# A nanobody on a DUF3024 domain: reading the interface residue by residue

## The surface the binder covers

The binder covers a mixed patch of its target, a DUF3024 domain-containing protein from Paenibacillus. Greasy side chains on helix and strand form the middle, charged ones ring them, and a loop carrying an exposed tryptophan closes one side. The binder is a nanobody, a single antibody domain that reaches its target mainly through three loops, CDR1 to CDR3.

Target sequence: MDDFTKKRIMKIMDSYTQNKVPVHLKNQIKVSYKIRGNNVTLIEERQGYKSDIWVQMPVAQFRIDEKRKWKVYWQDSKNKWHFIDDIEPNEDFETQLKIVDEGHNGMFWG

Starting nanobody: QVQLVESGGGLVQVGGSLRLSCVVSGSVPSSNVMGWYRQAPGKRREMVADILWRDLTFYAGSVKGRFTISRDNAKKTSYLQMNNVKPEDTGVYYCRLHQFESYWGQGTQVTVSS

The predicted pose of the binder on its target:
Amino acid sequence: MDDFTKKRIMKIMDSYTQNKVPVHLKNQIKVSYKIRGNNVTLIEERQGYKSDIWVQMPVAQFRIDEKRKWKVYWQDSKNKWHFIDDIEPNEDFETQLKIVDEGHNGMFWG
Amino acid sequence: QVQLVESGGGLVQVGGSLRLSCVVSGSVPSSNVMGWYRQAPGKRREMVADILWRDLTFYAGSVKGRFTISRDNAKKTSYLQMNNVKPEDTGVYYCRLHQFESYWGQGTQVTVSS
């Protein structure tokens, strides 16, 4: 994705991930994101059994296509990503993030 | 507009049990964090328990093993089951909802008597 779009996504995701978890719980659970090419991955992290290791669990992935529309993907138990047919691709990233935040019938955060 | 209403407070004997409820009105995403806090006279408000998405729970050390937080998403309600209560559990109990910012209920009084 272009540098302007990437910087806008970083602003949105920095704010979202910083405010998702109450401050007093941030030493036990974190929400973060990664950008790789055209992909934005929303991640939940928890301290593992041996407290010095953080286990990452992907929540959702947003992929911008050649028409500059964001598609929403979920990850199955075999770590394969699947496009979500009933979430329309949309130019507005914040619209797609809101759908994921609201859970989409328990698919996310459920 | 999000509103929280606690109920179930009152007088309880040492060693007894009490169940608090908090009903949330308004639209909230399933990814919220609900919690219970308490404040004794002359003390700061302290965390008691939190319940997150997928029913992940966290407890203050002073209540672990005695209190249980739970929720019913269909009723938009969180519960705090207080068992084996002690005099130091006396205080005003507040329900909390966290969705980017925190919303608080009005509080319900719990008084533990001998």

Numbering runs sequentially along each chain as shown, not by an antibody scheme. Structures and binding effects here are all computed predictions, not experimental findings.

In the starting model, binder W53 in CDR2 sits at the centre, against target K20, I29, V31, E44 and W109, while its neighbour R54 forms a salt bridge with target E44. Binder L52 and F58 cover target L25. CDR1 reaches target K20 and D101 through S31, and CDR3 lies near target N19 and P22. This is the first working design, and each mutant below is compared with the working design of its moment.

## The floor of CDR2 and the loop tips

The first mutant combines three CDR2 changes: D50N, L52F and F58K. In the working design, D50 hydrogen-bonds to target H24 and touches L25, L52 lies against L25 and I29, and F58 covers L25 and Q28. Should D50N, L52F and F58K be made together, recognition of the target is predicted to deteriorate sharply. The working design stays as it is. The model finds no dependable placement for the mutant, so there are no new contacts to read. One plausible factor is F58K, which puts a charge where an aromatic ring covered a greasy leucine, but the three changes can't be separated.

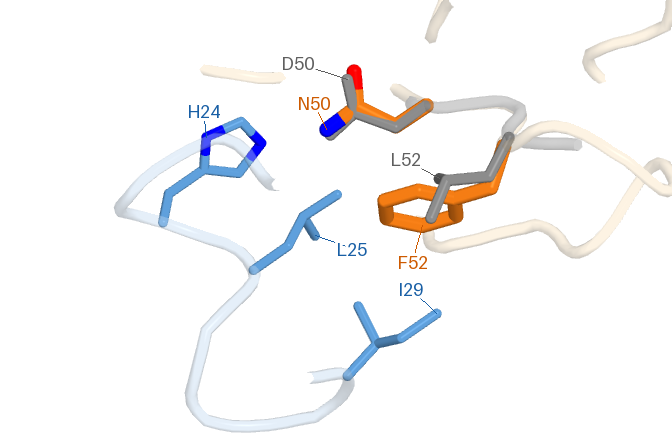
Close-up of L52F and D50N laid onto the earlier design's pose, with the old side chains gray, the new ones orange, and target residues H24, L25 and I29 blue. Here and below, any dashes link polar atoms that lie close in one sampled model; the text follows the consensus of the predictions, so the two can differ.

The next mutant pairs P29T in CDR1 with F100H in CDR3. P29 rests against target E102, and F100 lies among target Y16, N19, K20 and D101. The P29T and F100H pair is predicted to enhance affinity for the target, and it becomes the working design. T29 keeps the E102 contact, while H100 only grazes N19. The contacts don't explain the gain, since the histidine touches less than the phenylalanine did, and neither change can be credited alone.

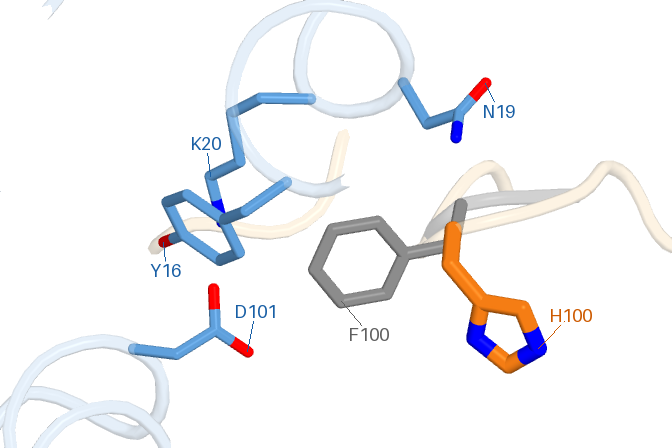
Close-up of F100H, with target residues Y16, N19, K20 and D101.

## The outer edge of CDR2

F58Y is tried alone. F58 covers target L25 and Q28 at the outer edge of CDR2. The mutant is likely on par with the working design, by prediction, and is not carried forward. Y58 keeps both contacts and adds I29. The ring is preserved, which probably explains why so little changes.

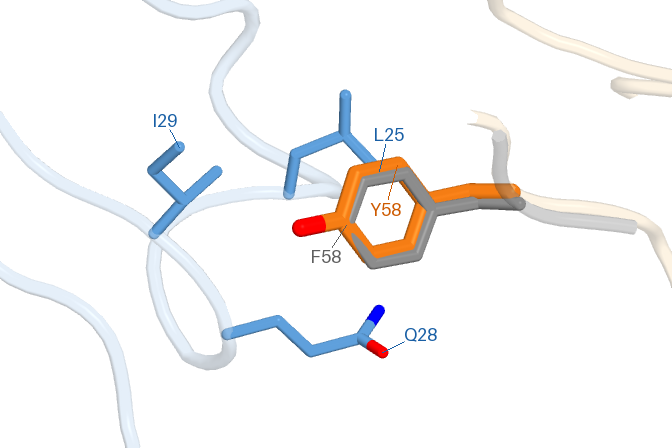
Close-up of F58Y, with target residues L25, Q28 and I29.

The same change returns in a mutant with L56Y and Q99K. L56 touches only target R46, F58 sits as before, and Q99 in CDR3 makes slight contact with target N19 and K20. Relative to the working design, predicted binding improves with L56Y, F58Y and Q99K, and all three are carried forward. Y56 now reaches I29, E44 and R46 and hydrogen-bonds to E44. Y58 again adds I29, while K99 stays as marginal as the glutamine was. Nearby, R54 gains a backbone-to-backbone hydrogen bond with target W109. A tyrosine can offer both a ring and a polar group to this mixed patch, so L56Y is the likeliest contributor, though this mutant alone doesn't prove it.

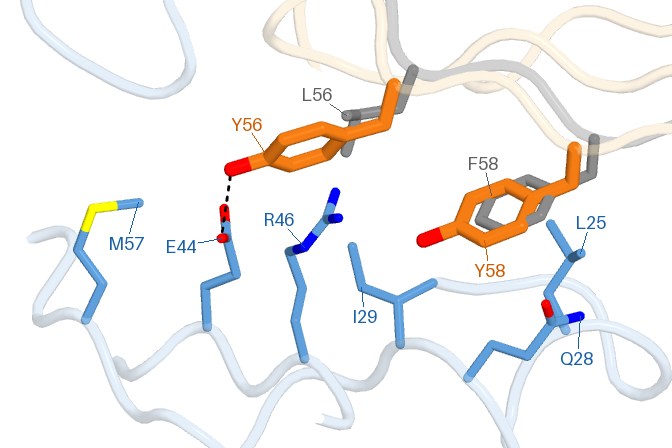
Close-up of L56Y and F58Y, with target residues L25, Q28, I29, E44, R46 and M57.

Y56L tests that idea by reversing one change and leaving the other two in place. Y56 holds the contacts with target I29, E44 and R46 just described. The consequence of Y56L for complex formation is a predicted loss, so Y56 stays in the working design. L56 falls back to touching R46 alone, and W53 also loses its contact with target V21. Leucine can't form the side-chain hydrogen bond to E44, which probably accounts for part of the loss. In this background, then, the tyrosine at 56 matters in its own right.

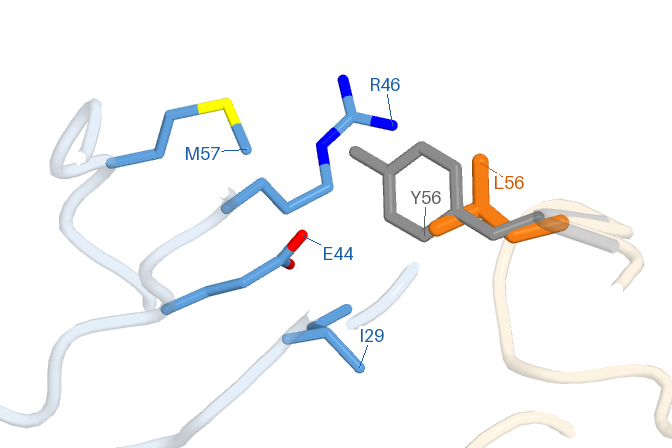
Close-up of Y56L, with target residues I29, E44, R46 and M57.

The next mutant joins Y58R to H98V in CDR3. Y58 covers target L25, Q28 and I29, and H98 hydrogen-bonds to the backbone of target N19 while resting against V21 and P22. In our computational screen, Y58R with H98V is predicted to weaken binding severely, and the working design is unchanged. Again the model settles on no reliable placement. Arginine brings charge to a largely greasy contact, and valine can't make the histidine's side-chain hydrogen bond; either could be at fault.

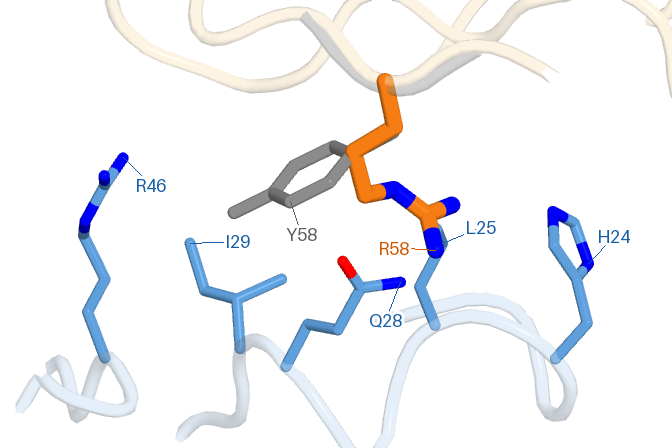
Close-up of Y58R laid onto the earlier design's pose, with target residues H24, L25, Q28, I29 and R46.

## CDR3 beside H24

R96Y is a single change at the base of CDR3, where R96 lies against target P22. Should R96Y be made, recognition of the target is predicted to improve, and Y96 joins the working design. Y96 now rests against target H24 and hydrogen-bonds to it. Binder D50 also gains contact with H24, and Y58 picks up a hydrogen bond to target R46. An uncharged aromatic side chain that can also hydrogen-bond probably suits a histidine better than a positively charged arginine does.

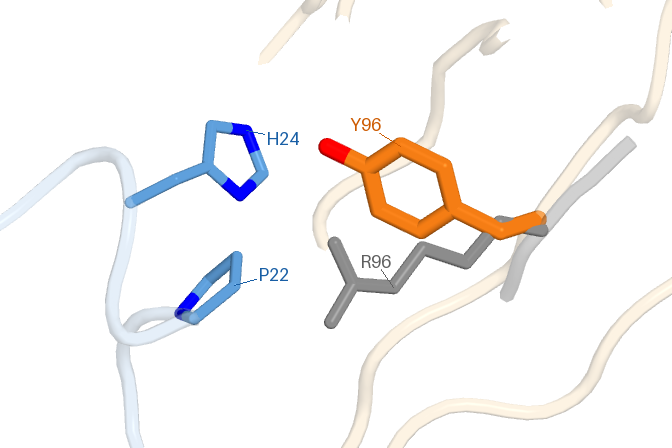
Close-up of R96Y, with target residues P22 and H24.

## CDR1 and the K20–D101 corner

Now N32I in CDR1 is combined with L52I in CDR2. N32 scarcely meets target K20, and L52 spans target L25 and I29. The N32I and L52I pair is predicted to reduce affinity for the target, so neither is kept. I32 has no steady contact, and I52 keeps I29 but loses L25. Y56 also loses its contacts with I29 and E44, including the hydrogen bond. The branched isoleucine at 52 may fill the greasy floor less well than leucine, but N32I clouds the reading.

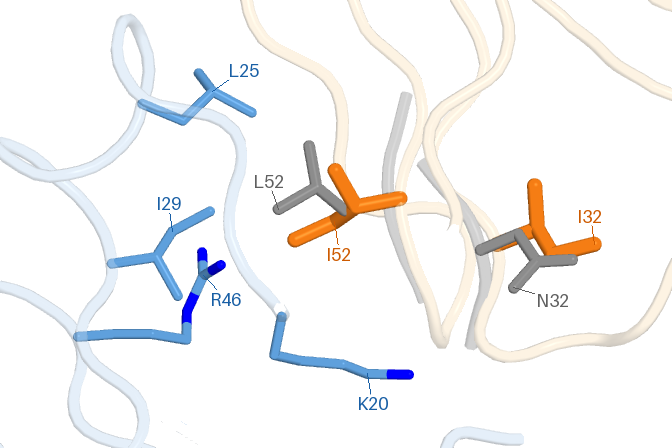
Close-up of L52I and N32I, with target residues K20, L25, I29 and R46.

S31A and V33L come together next. S31 is the polar anchor of CDR1: its backbone and side chain both hydrogen-bond to target K20, its side chain also bonds to the backbone of D101, and it touches W109. V33 rests against target P22. This mutant is likely much looser than the working design, by prediction, and is dropped. A31 keeps the backbone bond and the W109 contact but loses the side-chain bonds, while L33 still meets P22. Losing the serine's polar group is a reasonable suspect, although V33L hasn't been tested alone.

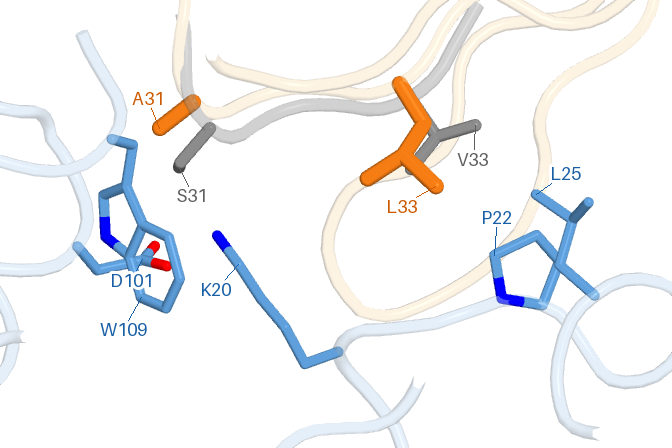
Close-up of S31A and V33L, with target residues K20, P22, L25, D101 and W109.

T29A, a single change, trims the threonine that lies against target E102. Relative to the working design, predicted binding persists about unchanged, and T29 is retained. A29 still meets E102, though the modelled bond between Y58 and target R46 disappears. The threonine's hydroxyl therefore seems to contribute little here.

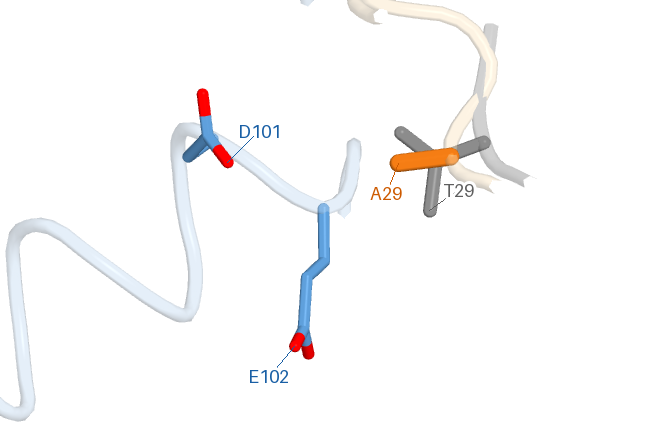
Close-up of T29A, with target residues D101 and E102.

## Where CDR2 and CDR3 share H24

One mutant changes S30T, D50S and Y96R. S30 scarcely meets target F108 and W109, while D50 and Y96 both hydrogen-bond to target H24 and rest against it, with D50 also touching L25. The consequence for complex formation is a large predicted loss, and the working design stands. T30 has no steady contact, S50 only brushes L25, and R96 only grazes P22 and H24. S31 also loses its hydrogen bonds to K20. With both bonds to H24 gone, this side of the interface is probably weakened, but the shares can't be divided.

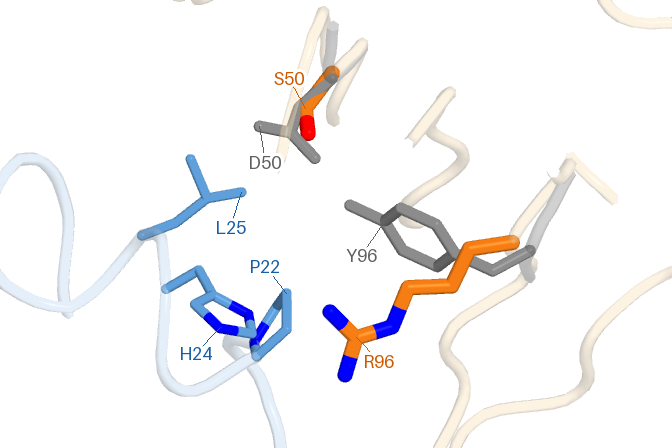
Close-up of D50S and Y96R, with target residues P22, H24 and L25.

D50E is then paired with Y56F. D50 plays the role just described, and Y56 lies against target I29, E44 and R46 with a hydrogen bond to E44. In our computational screen, D50E with Y56F is predicted to weaken binding greatly, and neither is adopted. E50 keeps its hydrogen bond to H24 but loses L25, and F56 touches only R46. Y96 loses its bond to H24 as well. Phenylalanine lacks the hydroxyl needed to bond with E44, a likely part of the cost; the longer acid at 50 may add to it.

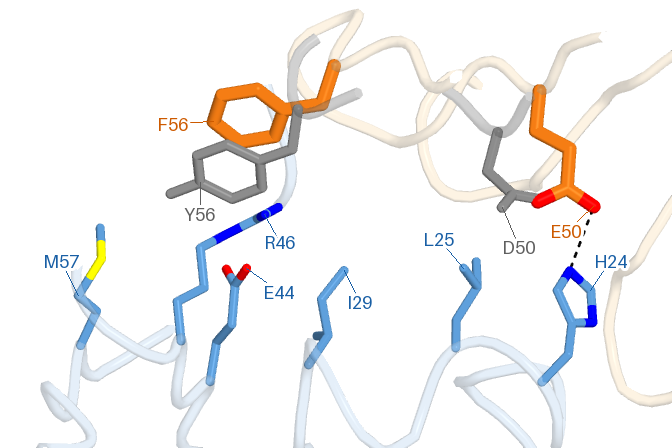
Close-up of Y56F and D50E, with target residues H24, L25, I29, E44, R46 and M57.

## The greasy middle, from V33 to Y96

S31V, V33I and L52F form the next mutant. S31 holds its hydrogen bonds to target K20 and D101, V33 meets P22, and L52 covers L25 and I29. Should these three changes be made, recognition is predicted to deteriorate markedly, and the working design remains. V31 touches E102 and W109 but makes none of the serine's hydrogen bonds. I33 adds L25, whereas F52 loses it. A greasy side chain at 31 can't replace serine's polar contacts, a probable part of the loss.

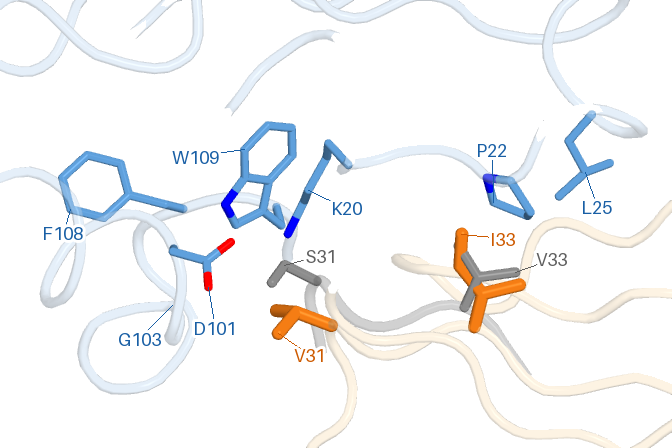
Close-up of S31V and V33I, with target residues K20, P22, L25, D101, G103, F108 and W109.

V33I returns, this time with Y58W. V33 rests against target P22, and Y58 covers L25, Q28 and I29 with a hydrogen bond to R46. The V33I and Y58W pair is predicted to be roughly neutral with respect to affinity for the target, so the working design is kept. I33 reaches V21, P22 and L25; W58 retains Q28 and I29 but gives up L25 and the R46 bond. Another large aromatic ring probably serves adequately at 58.

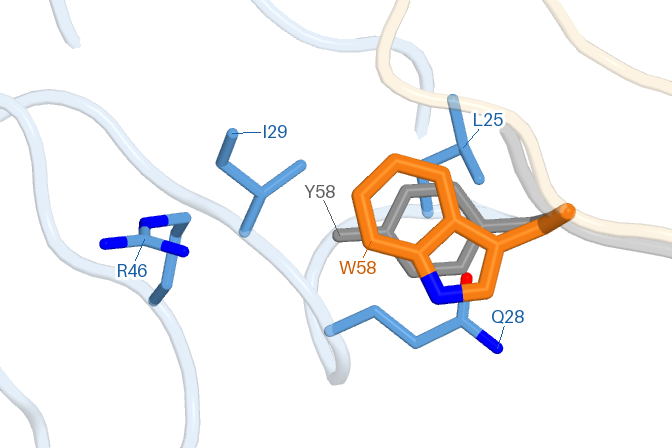
Close-up of Y58W, with target residues L25, Q28, I29 and R46.

L52F appears again, with Y96W and K99N. L52 covers target L25 and I29, Y96 rests against H24 and hydrogen-bonds to it, and K99 grazes N19 and K20. The mutant is likely far looser than the working design, by prediction, and is set aside. F52 swaps L25 for R46, W96 touches P22 and H24 without the hydrogen bond, and N99 only brushes D101. H100 gains contacts with Y16, K20 and D101, yet they don't rescue the mutant. The lost tyrosine bond to H24 may contribute, as may the bulkier ring at 52.

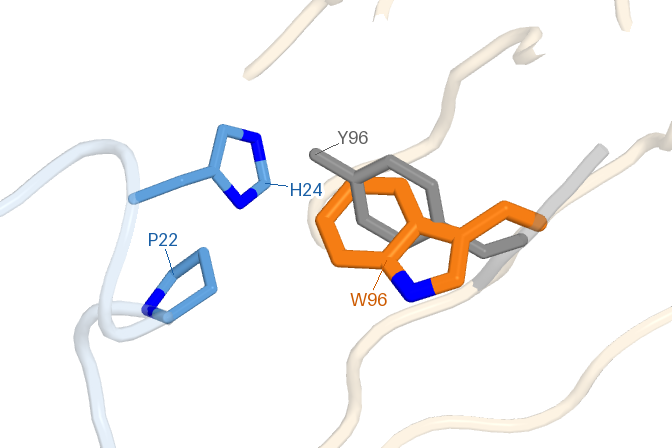
Close-up of Y96W, with target residues P22 and H24.

## Back to the loop tips

T29P, Y58F and H100F restore three starting residues. T29 lies against target E102, Y58 covers L25, Q28 and I29 and bonds to R46, and H100 only grazes N19. Relative to the working design, predicted binding deteriorates strongly, and all three changes are rejected. P29 keeps E102, F58 loses I29 and the R46 bond, and F100 rests more firmly against N19. These modest shifts don't explain so large a drop.

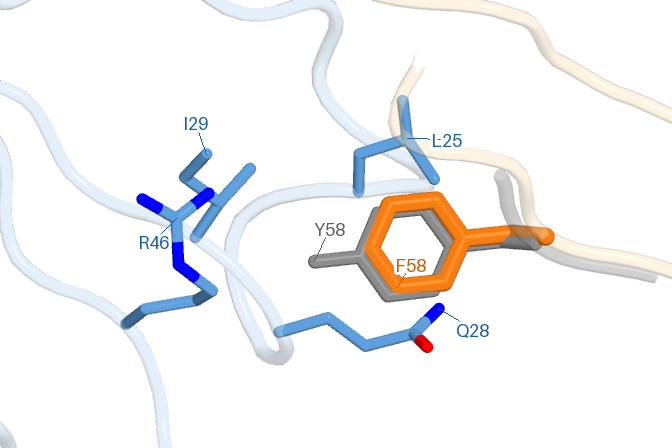
Close-up of Y58F, with target residues L25, Q28, I29 and R46.

S31F tests the CDR1 anchor alone. S31 has its hydrogen bonds to target K20 and D101 and its contact with W109. The S31F substitution is predicted to reduce affinity for the target, and S31 stays. F31 has no steady target contact at all. A large, greasy ring probably can't take the place of a small, polar side chain here.

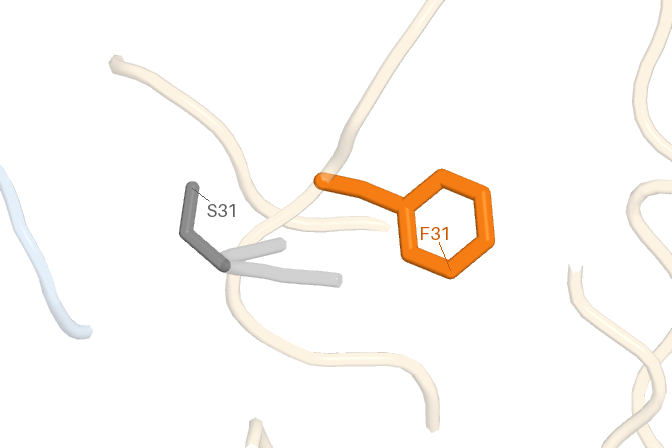
Close-up of S31F, with the old binder laid onto the new pose and no target residue close enough to be drawn.

## The finished interface

The overall best is the starting nanobody with P29T, L56Y, F58Y, R96Y, Q99K and F100H. It is predicted to bind far better than the start, through a confidently modelled interface.

Final nanobody: QVQLVESGGGLVQVGGSLRLSCVVSGSVTSSNVMGWYRQAPGKRREMVADILWRDYTYYAGSVKGRFTISRDNAKKTSYLQMNNVKPEDTGVYYCYLHKHESYWGQGTQVTVSS

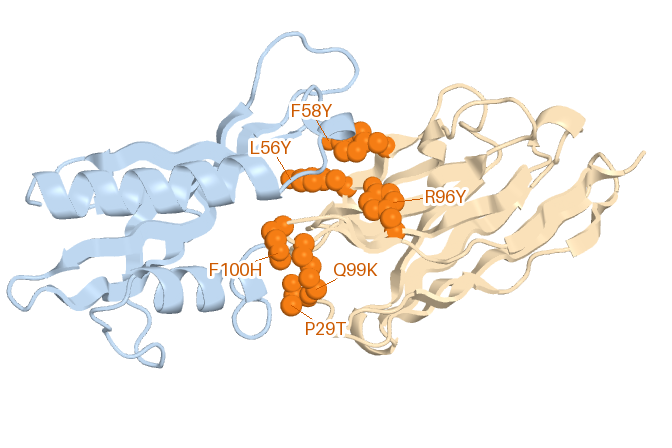
The whole final complex, with the target pale blue, the binder pale orange, and the side chains that differ from the start shown as orange spheres.

## What this target wants from a binder

The predictions favor a small polar residue at binder position 31. Serine bonds to target K20 and D101, and alanine, valine and phenylalanine all accompany losses, with phenylalanine tested alone. At 56 they favor tyrosine, which combines a ring with a hydrogen bond to E44; leucine alone is worse, and phenylalanine falls within a losing pair.

At 96, tyrosine facing H24 is favored over arginine, and tryptophan appears only in a losing group. Aspartate at 50 and leucine at 52 look worth keeping, because every mutant that alters either is predicted to lose, though always alongside other changes. Position 58 accepts different aromatic rings, and its bond to R46 seems dispensable; lysine and arginine there coincide with failed placements. W53 and R54 hold the centre throughout but are never varied, so their importance is inferred from contacts alone.

Position 29 tolerates threonine or alanine, and 33 appears to accept isoleucine. The benefit seen with P29T and F100H remains unassigned. In short, the predictions favor polar groups that meet K20, H24 and E44, greasy cover over L25 and I29, and caution about placing charge or extra bulk in that greasy middle.